The starting design was a nanobody directed against a heavy-metal-associated domain-containing protein from Micromonosporaceae. In the model, its CDR3 loop lay along a strand of the target, beside a helix. All structures and outcomes here were computed, and none was measured.

Target sequence: MSVASRYTASGMTCEHCVRAVSGAISSLAGVESVVVDLASGRVDVRSQAPLERSEVERVMQDAGYEVRADAGREVRV

Starting nanobody, numbered sequentially along the chain: QVQLVESGGGLVQAGGSLRLSCAASGSTFIFDSMGWYRQAPGKQRELVAVITSDGSTEYADSVEGRSTISSDNAKNTVYLQLSSLKPEDTAVYYCNAIYESRDGRFLLEAYWGQGTQVTVSS

The predicted pose of the binder on its target:
Amino acid sequence: MSVASRYTASGMTCEHCVRAVSGAISSLAGVESVVVDLASGRVDVRSQAPLERSEVERVMQDAGYEVRADAGREVRV
Amino acid sequence: QVQLVESGGGLVQAGGSLRLSCAASGSTFIFDSMGWYRQAPGKQRELVAVITSDGSTEYADSVEGRSTISSDNAKNTVYLQLSSLKPEDTAVYYCNAIYESRDGRFLLEAYWGQGTQVTVSS
Repeated sequence: MSVASRYTASGMTCEHCVRAVSGAISSLAGVESVVVDLASGRVDVRSQAPLERSEVERVMQDAGYEVRADAGREVRV
Repeated sequence: QVQLVESGGGLVQAGGSLRLSCAASGSTFIFDSMGWYRQAPGKQRELVAVITSDGSTEYADSVEGRSTISSDNAKNTVYLQLSSLKPEDTAVYYCNAIYESRDGRFLLEAYWGQGTQVTVSS
């Protein structure tokens, strides 16, 4: 069973950015995949359990990316 | 439901070699790139090597000259040959794959494996 969560991040313009963001998010336990829409900055994360938003924000900030406060929250899959 | 499964890790003496393999299952597409990252305890995950579907490669400075990344024709399996191993190469090695949608959108799907332990004893 997987949980989906959604974030909006600024500054992602290329594939290197996707690797950096997804690598940072994947350092959190249980992350299965990360889908990035470069046009909108949307980041969709699938994980085994719900992620703490503050943990996601921290790892993304450490990687140099800011998460928007208005990022959508998605229901469990 | 794509899964990346790493194999080939283990314990090796300094100066030795290992070949890591990563196979994707559940994919109905060929990835645009695949690669390897590693993470030692208490450190950030760092790039080791990446290969793109066109055959281009990129290596971290720390392993350049001691590693070779390659893929098979299906592009859903990637290999990393590590040689002249040093204790500082000790880490969990993670496989990564990127798929870019070609339908006029720039959606990038990133997949990560659970990792395989490489331990280099001095």

The binder's Phe106, Leu108 and Ala110 formed backbone hydrogen bonds with the target's Leu38, Val36 and Val34, respectively, much as neighbouring strands do in a sheet. The binder's Ser33, Tyr37, Val50 and Ile98 gathered around Arg19 on the target's helix, and its Trp112 rested farther along that helix. Each trial tested a replacement in the baseline, the best design up to that point.

## Trial 1: A110F

The binder's Ala110 touched the target only through its backbone bond to Val34. Phenylalanine here was predicted to be deleterious. The variant could not be placed reliably, leaving the cause unclear.

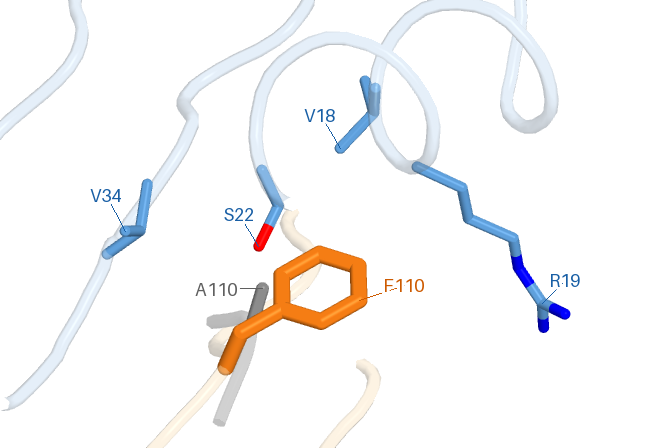
A110F, with the old side chain in gray, the new one in orange, and the target's Val18, Arg19, Ser22 and Val34 in blue. Each close-up shows one of several predicted models, with close polar atoms joined by dashes; the discussion ignores those that don't recur across predictions.

## Trial 2: L108N

Besides its backbone bond to the target's Val36, Leu108 leaned on the target's Glu15, Val18 and Leu38. With asparagine, predicted binding was weaker. No dependable binding mode emerged, perhaps because a polar amide is costly to bury among hydrocarbon side chains.

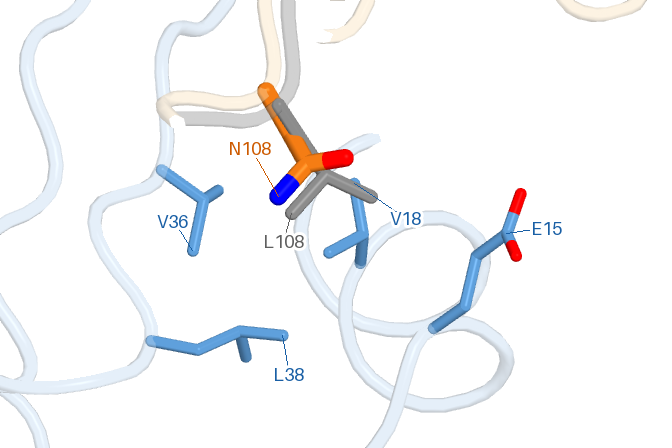
L108N beside the target's Glu15, Val18, Val36 and Leu38.

## Trial 3: A110Y

Tyrosine replaced Ala110, the backbone partner of the target's Val34. This variant came out ahead in the prediction and became the baseline.

Tyr110 kept the backbone bond and lay against the target's Ser22, and the whole nanobody shifted. Its Gln1 and Val2 reached the target's Arg46, and its Glu100 formed a salt bridge with the target's Arg19. Meanwhile, its Ser33 lost hydrogen bonds to the target's Glu15 and Arg19, and its Ile98 left Arg19. The gain may reflect this rearrangement as much as the ring's own contact.

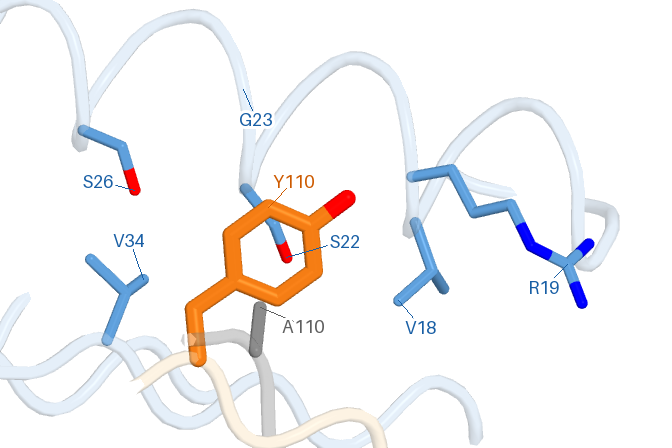
A110Y near the target's Arg19, Ser22, Ser26 and Val34.

## Trial 4: R102I

The binder's Arg102 formed a salt bridge with the target's Glu15, while lying close to the like-charged Arg19. The isoleucine variant was inferior by the score. Ile102 made no lasting contact, and the binder's Glu100 now sat near the target's Glu15. An attraction had apparently been traded for a repulsion between acids.

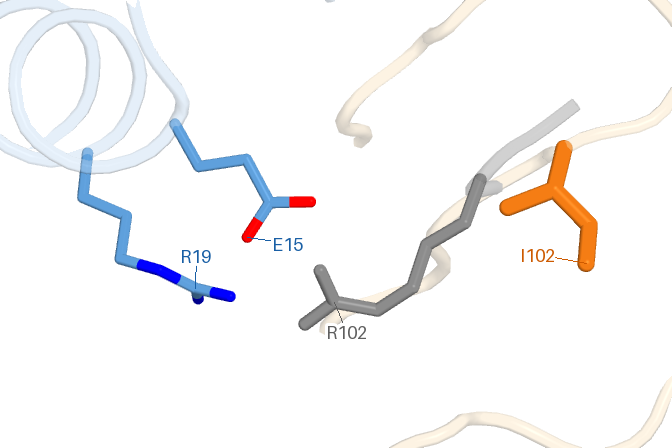
R102I with the target's Glu15 and Arg19.

## Trial 5: Y110L

Leucine took the place of Tyr110, which met the target's Ser22 and Val34. Predicted binding was much weaker. The model gave no trustworthy arrangement, though a branched aliphatic group may be a poor substitute for a flat, polar-tipped ring.

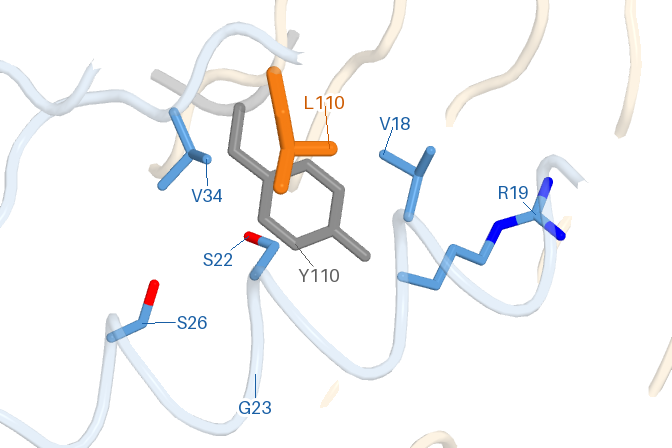
Y110L near the target's Arg19, Ser22, Ser26 and Val34.

## Trial 6: L108A

In the baseline, Leu108 pressed against the target's Val18 and Arg19 and bonded to the backbone of its Val36. Shortening it to alanine was predicted to be highly beneficial, and the replacement was carried forward.

Ala108 retained only the backbone bond. Leucine had probably crowded the space beside the helix, whereas a methyl group let the strands settle together. A side chain can touch the target and still be in the way.

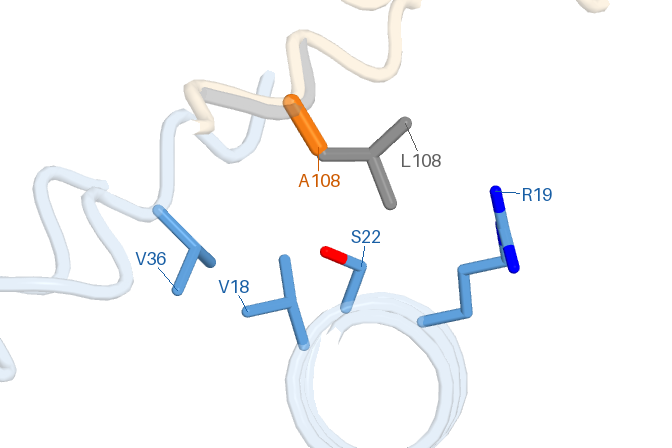
L108A beside the target's Val18, Arg19, Ser22 and Val36.

## Trial 7: E109T

The binder's Glu109 lay against the target's Val35. With threonine, the design came out far behind in the prediction. Thr109 touched the same valine, so the contacts did not explain the drop.

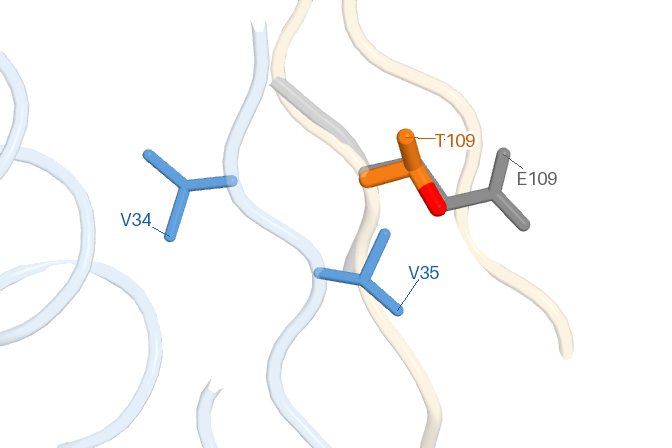
E109T with the target's Val34 and Val35.

## Trial 8: E100R

This replacement reversed the charge of Glu100, the salt-bridge partner of the target's Arg19. It was predicted to be very harmful. The complex could not be modelled with confidence, plausibly because two positive groups would now face each other.

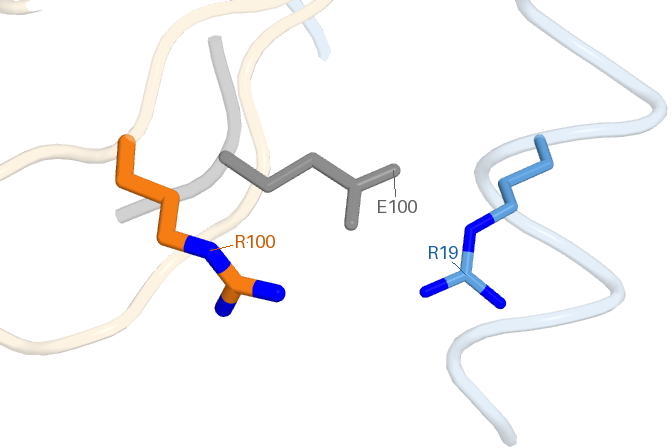
E100R, overlaid on the earlier design's pose, with the target's Arg19.

## Trial 9: R102G

Glycine removed the side chain of Arg102, which paired with the target's Glu15 near Arg19. Predicted binding was far weaker. Gly102 had no steady partner, and the binder's Trp112 lost touch with the target's Glu32. As with isoleucine, the missing salt bridge was a likely cause, and glycine may also have loosened the loop.

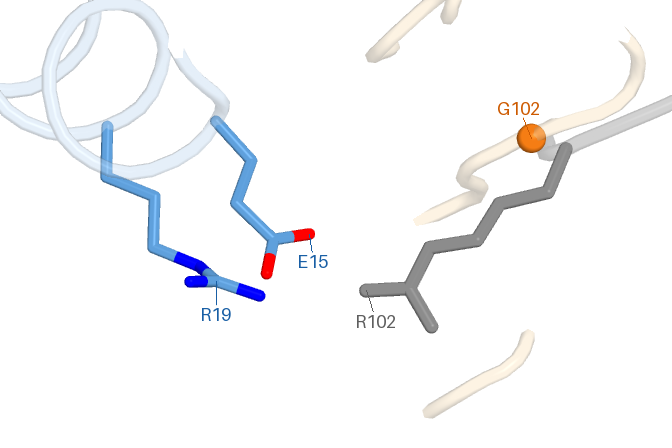
R102G with the target's Glu15 and Arg19.

## Trial 10: Y110I

Tyr110, with its ring on the target's Ser22 and its backbone bonded to Val34, became isoleucine. The result was markedly inferior by the score, and its placement was uncertain. Isoleucine generally suits strands, but that apparently could not make up for losing tyrosine.

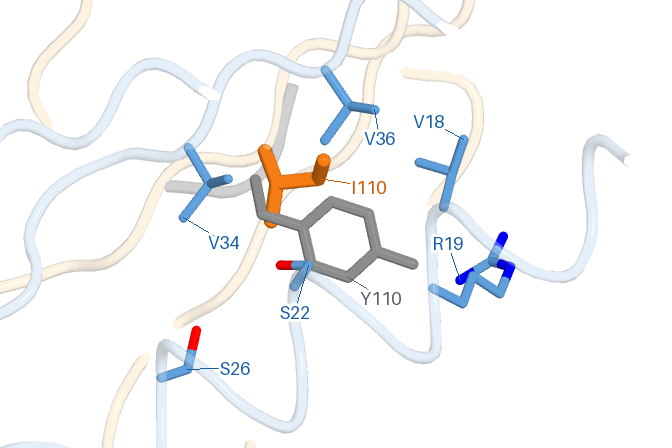
Y110I near the target's Val18, Ser22, Val34 and Val36.

## Trial 11: A108Y

Ala108 contributed just its backbone bond to the target's Val36. Tyrosine here was predicted to be strongly deleterious. Tyr108 kept the bond and reached the target's Glu15 and Val18, but the binder's Phe106 lost those same partners. The two rings seemed to compete for one patch, again suggesting little room at position 108.

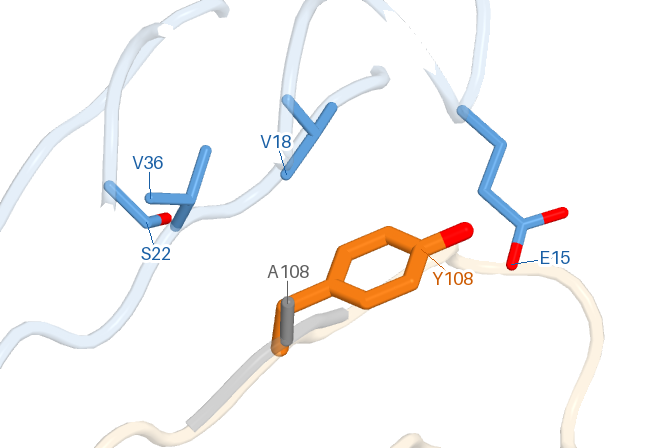
A108Y beside the target's Glu15, Val18, Ser22 and Val36.

## Trial 12: Y110F

Phenylalanine removed only the hydroxyl from Tyr110, the neighbour of the target's Ser22 and Val34. This variant fell far behind in the prediction and had no reliable placement. Together with trial 1, this suggested that the hydroxyl mattered, although the baseline's contacts showed no hydrogen bond from it to the target.

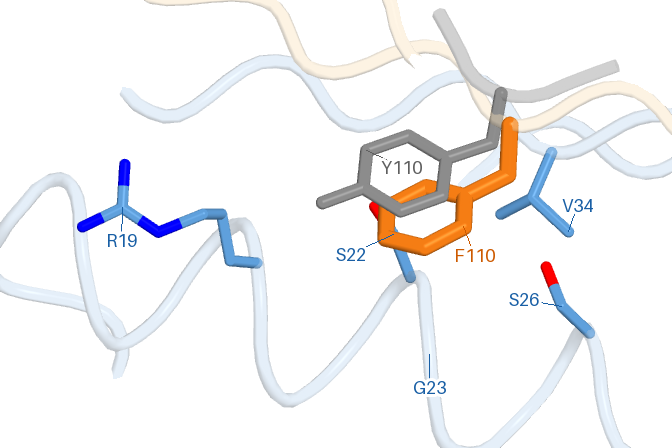
Y110F near the target's Arg19, Ser22, Ser26 and Val34.

## Trial 13: E109Q

Glu109, resting on the target's Val35, was exchanged for its uncharged counterpart, glutamine. The replacement was predicted to be neutral, and the baseline kept glutamate. Gln109 made the same contact. Given the threonine result, length or shape probably counted for more than charge here.

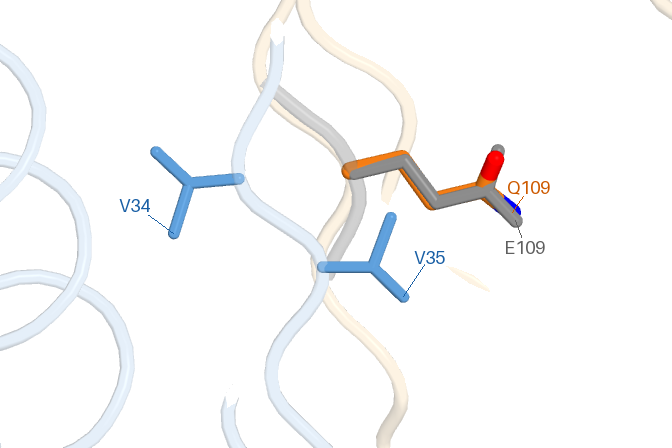
E109Q with the target's Val34 and Val35.

## Trial 14: Y110H

Histidine put a smaller, polar ring in place of Tyr110, which contacted the target's Ser22 and Val34. Predicted binding was much weaker.

His110 kept the backbone bond but left Ser22 to touch and hydrogen-bond with the target's Ser26. The binder's Trp112 lost its former hold on that serine and bonded to its backbone instead, as did the binder's Arg45. The binder's Ala108 also gained the target's Val18, while its Leu107 lost Val35. The new bonds may have come at the cost of a better overall fit.

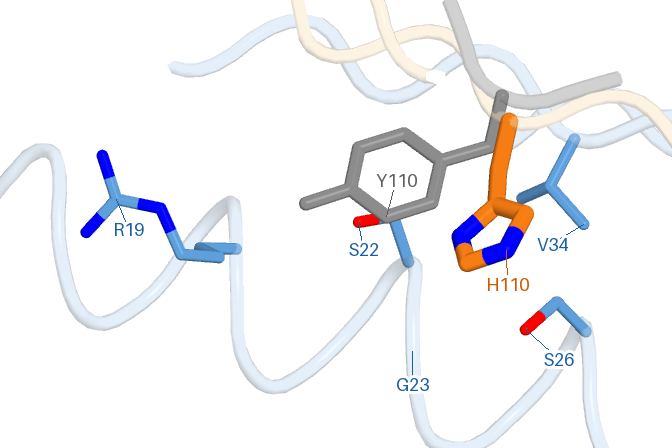
Y110H near the target's Arg19, Ser22, Ser26 and Val34.

## Trial 15: F106G

The binder's Phe106 covered the target's Glu15, Val18 and Leu38 and bonded to the backbone of Leu38. Glycine was predicted to be severely harmful. No convincing complex was found, probably because the replacement both removed a hydrophobic anchor and made the strand more flexible.

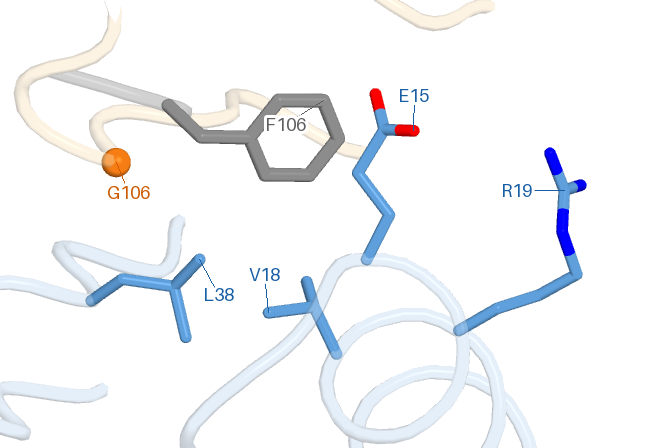
F106G beside the target's Glu15, Val18, Arg19 and Leu38.

## Trial 16: Y110S

Serine was tried in place of Tyr110, the contact for the target's Ser22 and Val34. The variant was far inferior by the score, with its position unresolved. A hydroxyl so close to the backbone presumably could not stand in for one carried on a ring.

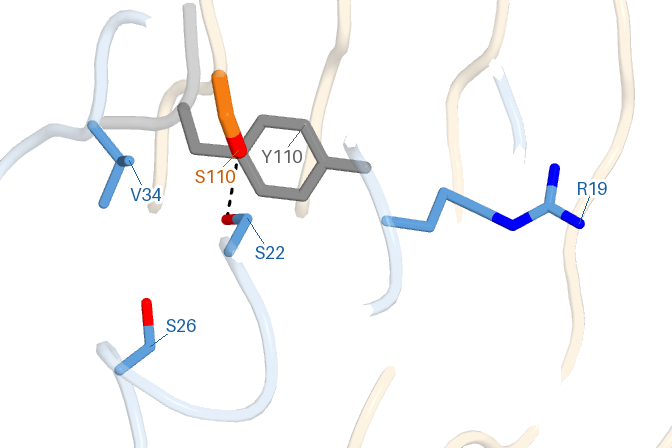
Y110S near the target's Arg19, Ser22, Ser26 and Val34.

## Trial 17: L107T

The binder's Leu107 lay across the target's Val35 and Asp37. With threonine, the design came out far ahead in the prediction and became the new baseline.

Thr107 touched only Asp37, and the binder's Gln1 gained a hydrogen bond to the target's Arg46. Threonine favors strand geometry, and its polarity may suit an acidic neighbour better than leucine's hydrocarbon does.

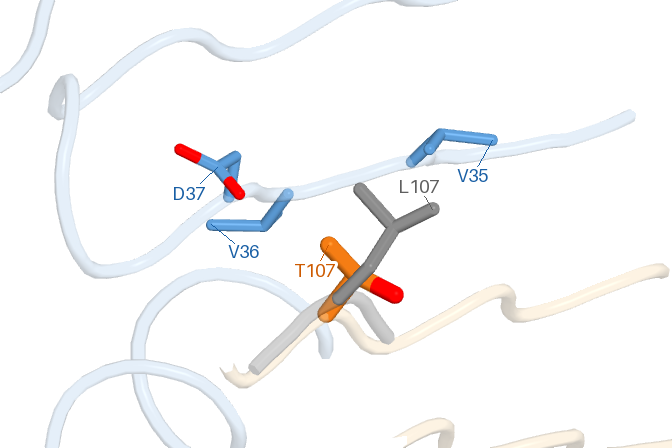
L107T with the target's Val35, Val36 and Asp37.

## Trial 18: E109D

Aspartate shortened Glu109, which lay on the target's Val35, while preserving its charge. This was predicted to be highly deleterious. Asp109 still touched the valine, so the contacts offered no explanation. The outcomes with threonine, glutamine and aspartate did, however, fit a preference for a longer side chain.

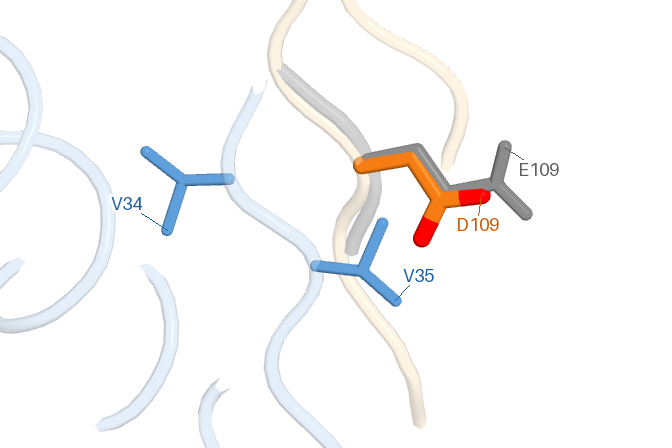
E109D with the target's Val34 and Val35.

## Trial 19: Y110H

Histidine was tested with Thr107 now present, again replacing the tyrosine that met the target's Ser22 and Val34. Predicted binding was far weaker. This time His110 kept both contacts as well as bonding to the target's Ser26. The binder's Trp112 again switched to that serine's backbone, and its Gln1 lost the hydrogen bond to the target's Arg46. Disturbance around Ser26, common to both histidine variants, was a plausible cause.

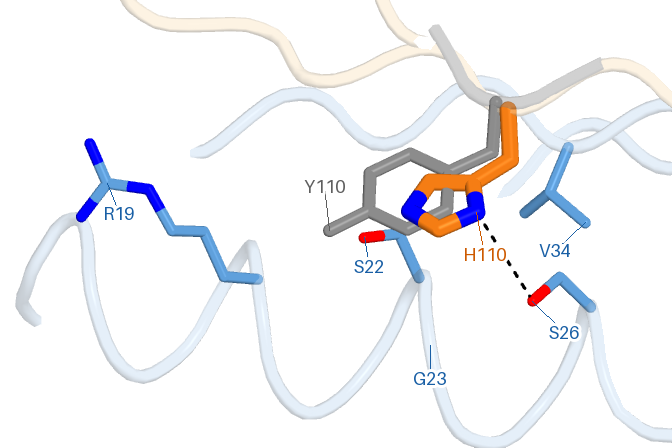
Y110H near the target's Arg19, Ser22, Ser26 and Val34.

## What the predictions favor

The best design carried L107T+L108A+A110Y. It was far superior to the start by the score, and its interface was modelled with confidence.

Final nanobody: QVQLVESGGGLVQAGGSLRLSCAASGSTFIFDSMGWYRQAPGKQRELVAVITSDGSTEYADSVEGRSTISSDNAKNTVYLQLSSLKPEDTAVYYCNAIYESRDGRFTAEYYWGQGTQVTVSS

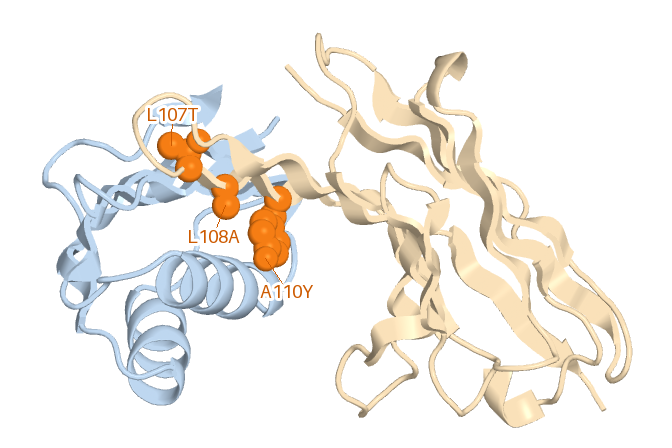
The final complex, with the target in pale blue, the binder in pale orange and the side chains that differ from the start as orange spheres.

The predictions favor a CDR3 whose positions 106, 108 and 110 pair through the backbone with the target's Leu38, Val36 and Val34. On the helix side, they favor a large hydrophobic group such as Phe106, a small nonpolar one such as Ala108, and specifically tyrosine at 110. Between these, they prefer threonine to leucine at 107, and glutamate or glutamine at 109.

Around this core, they favor complementary charges, with the binder's Glu100 facing the target's Arg19 and its Arg102 facing Glu15. Other modelled contacts went untested by replacement, including the binder's Arg105 with the target's Asp37, its Trp112 with Ser26 and Glu32, and its N-terminus with Arg46.

The predictions argue against bulk or a polar amide at 108, shorter side chains at 109, stripping the ring from 106, breaking either tested salt bridge, and exchanging Tyr110 even for another aromatic residue.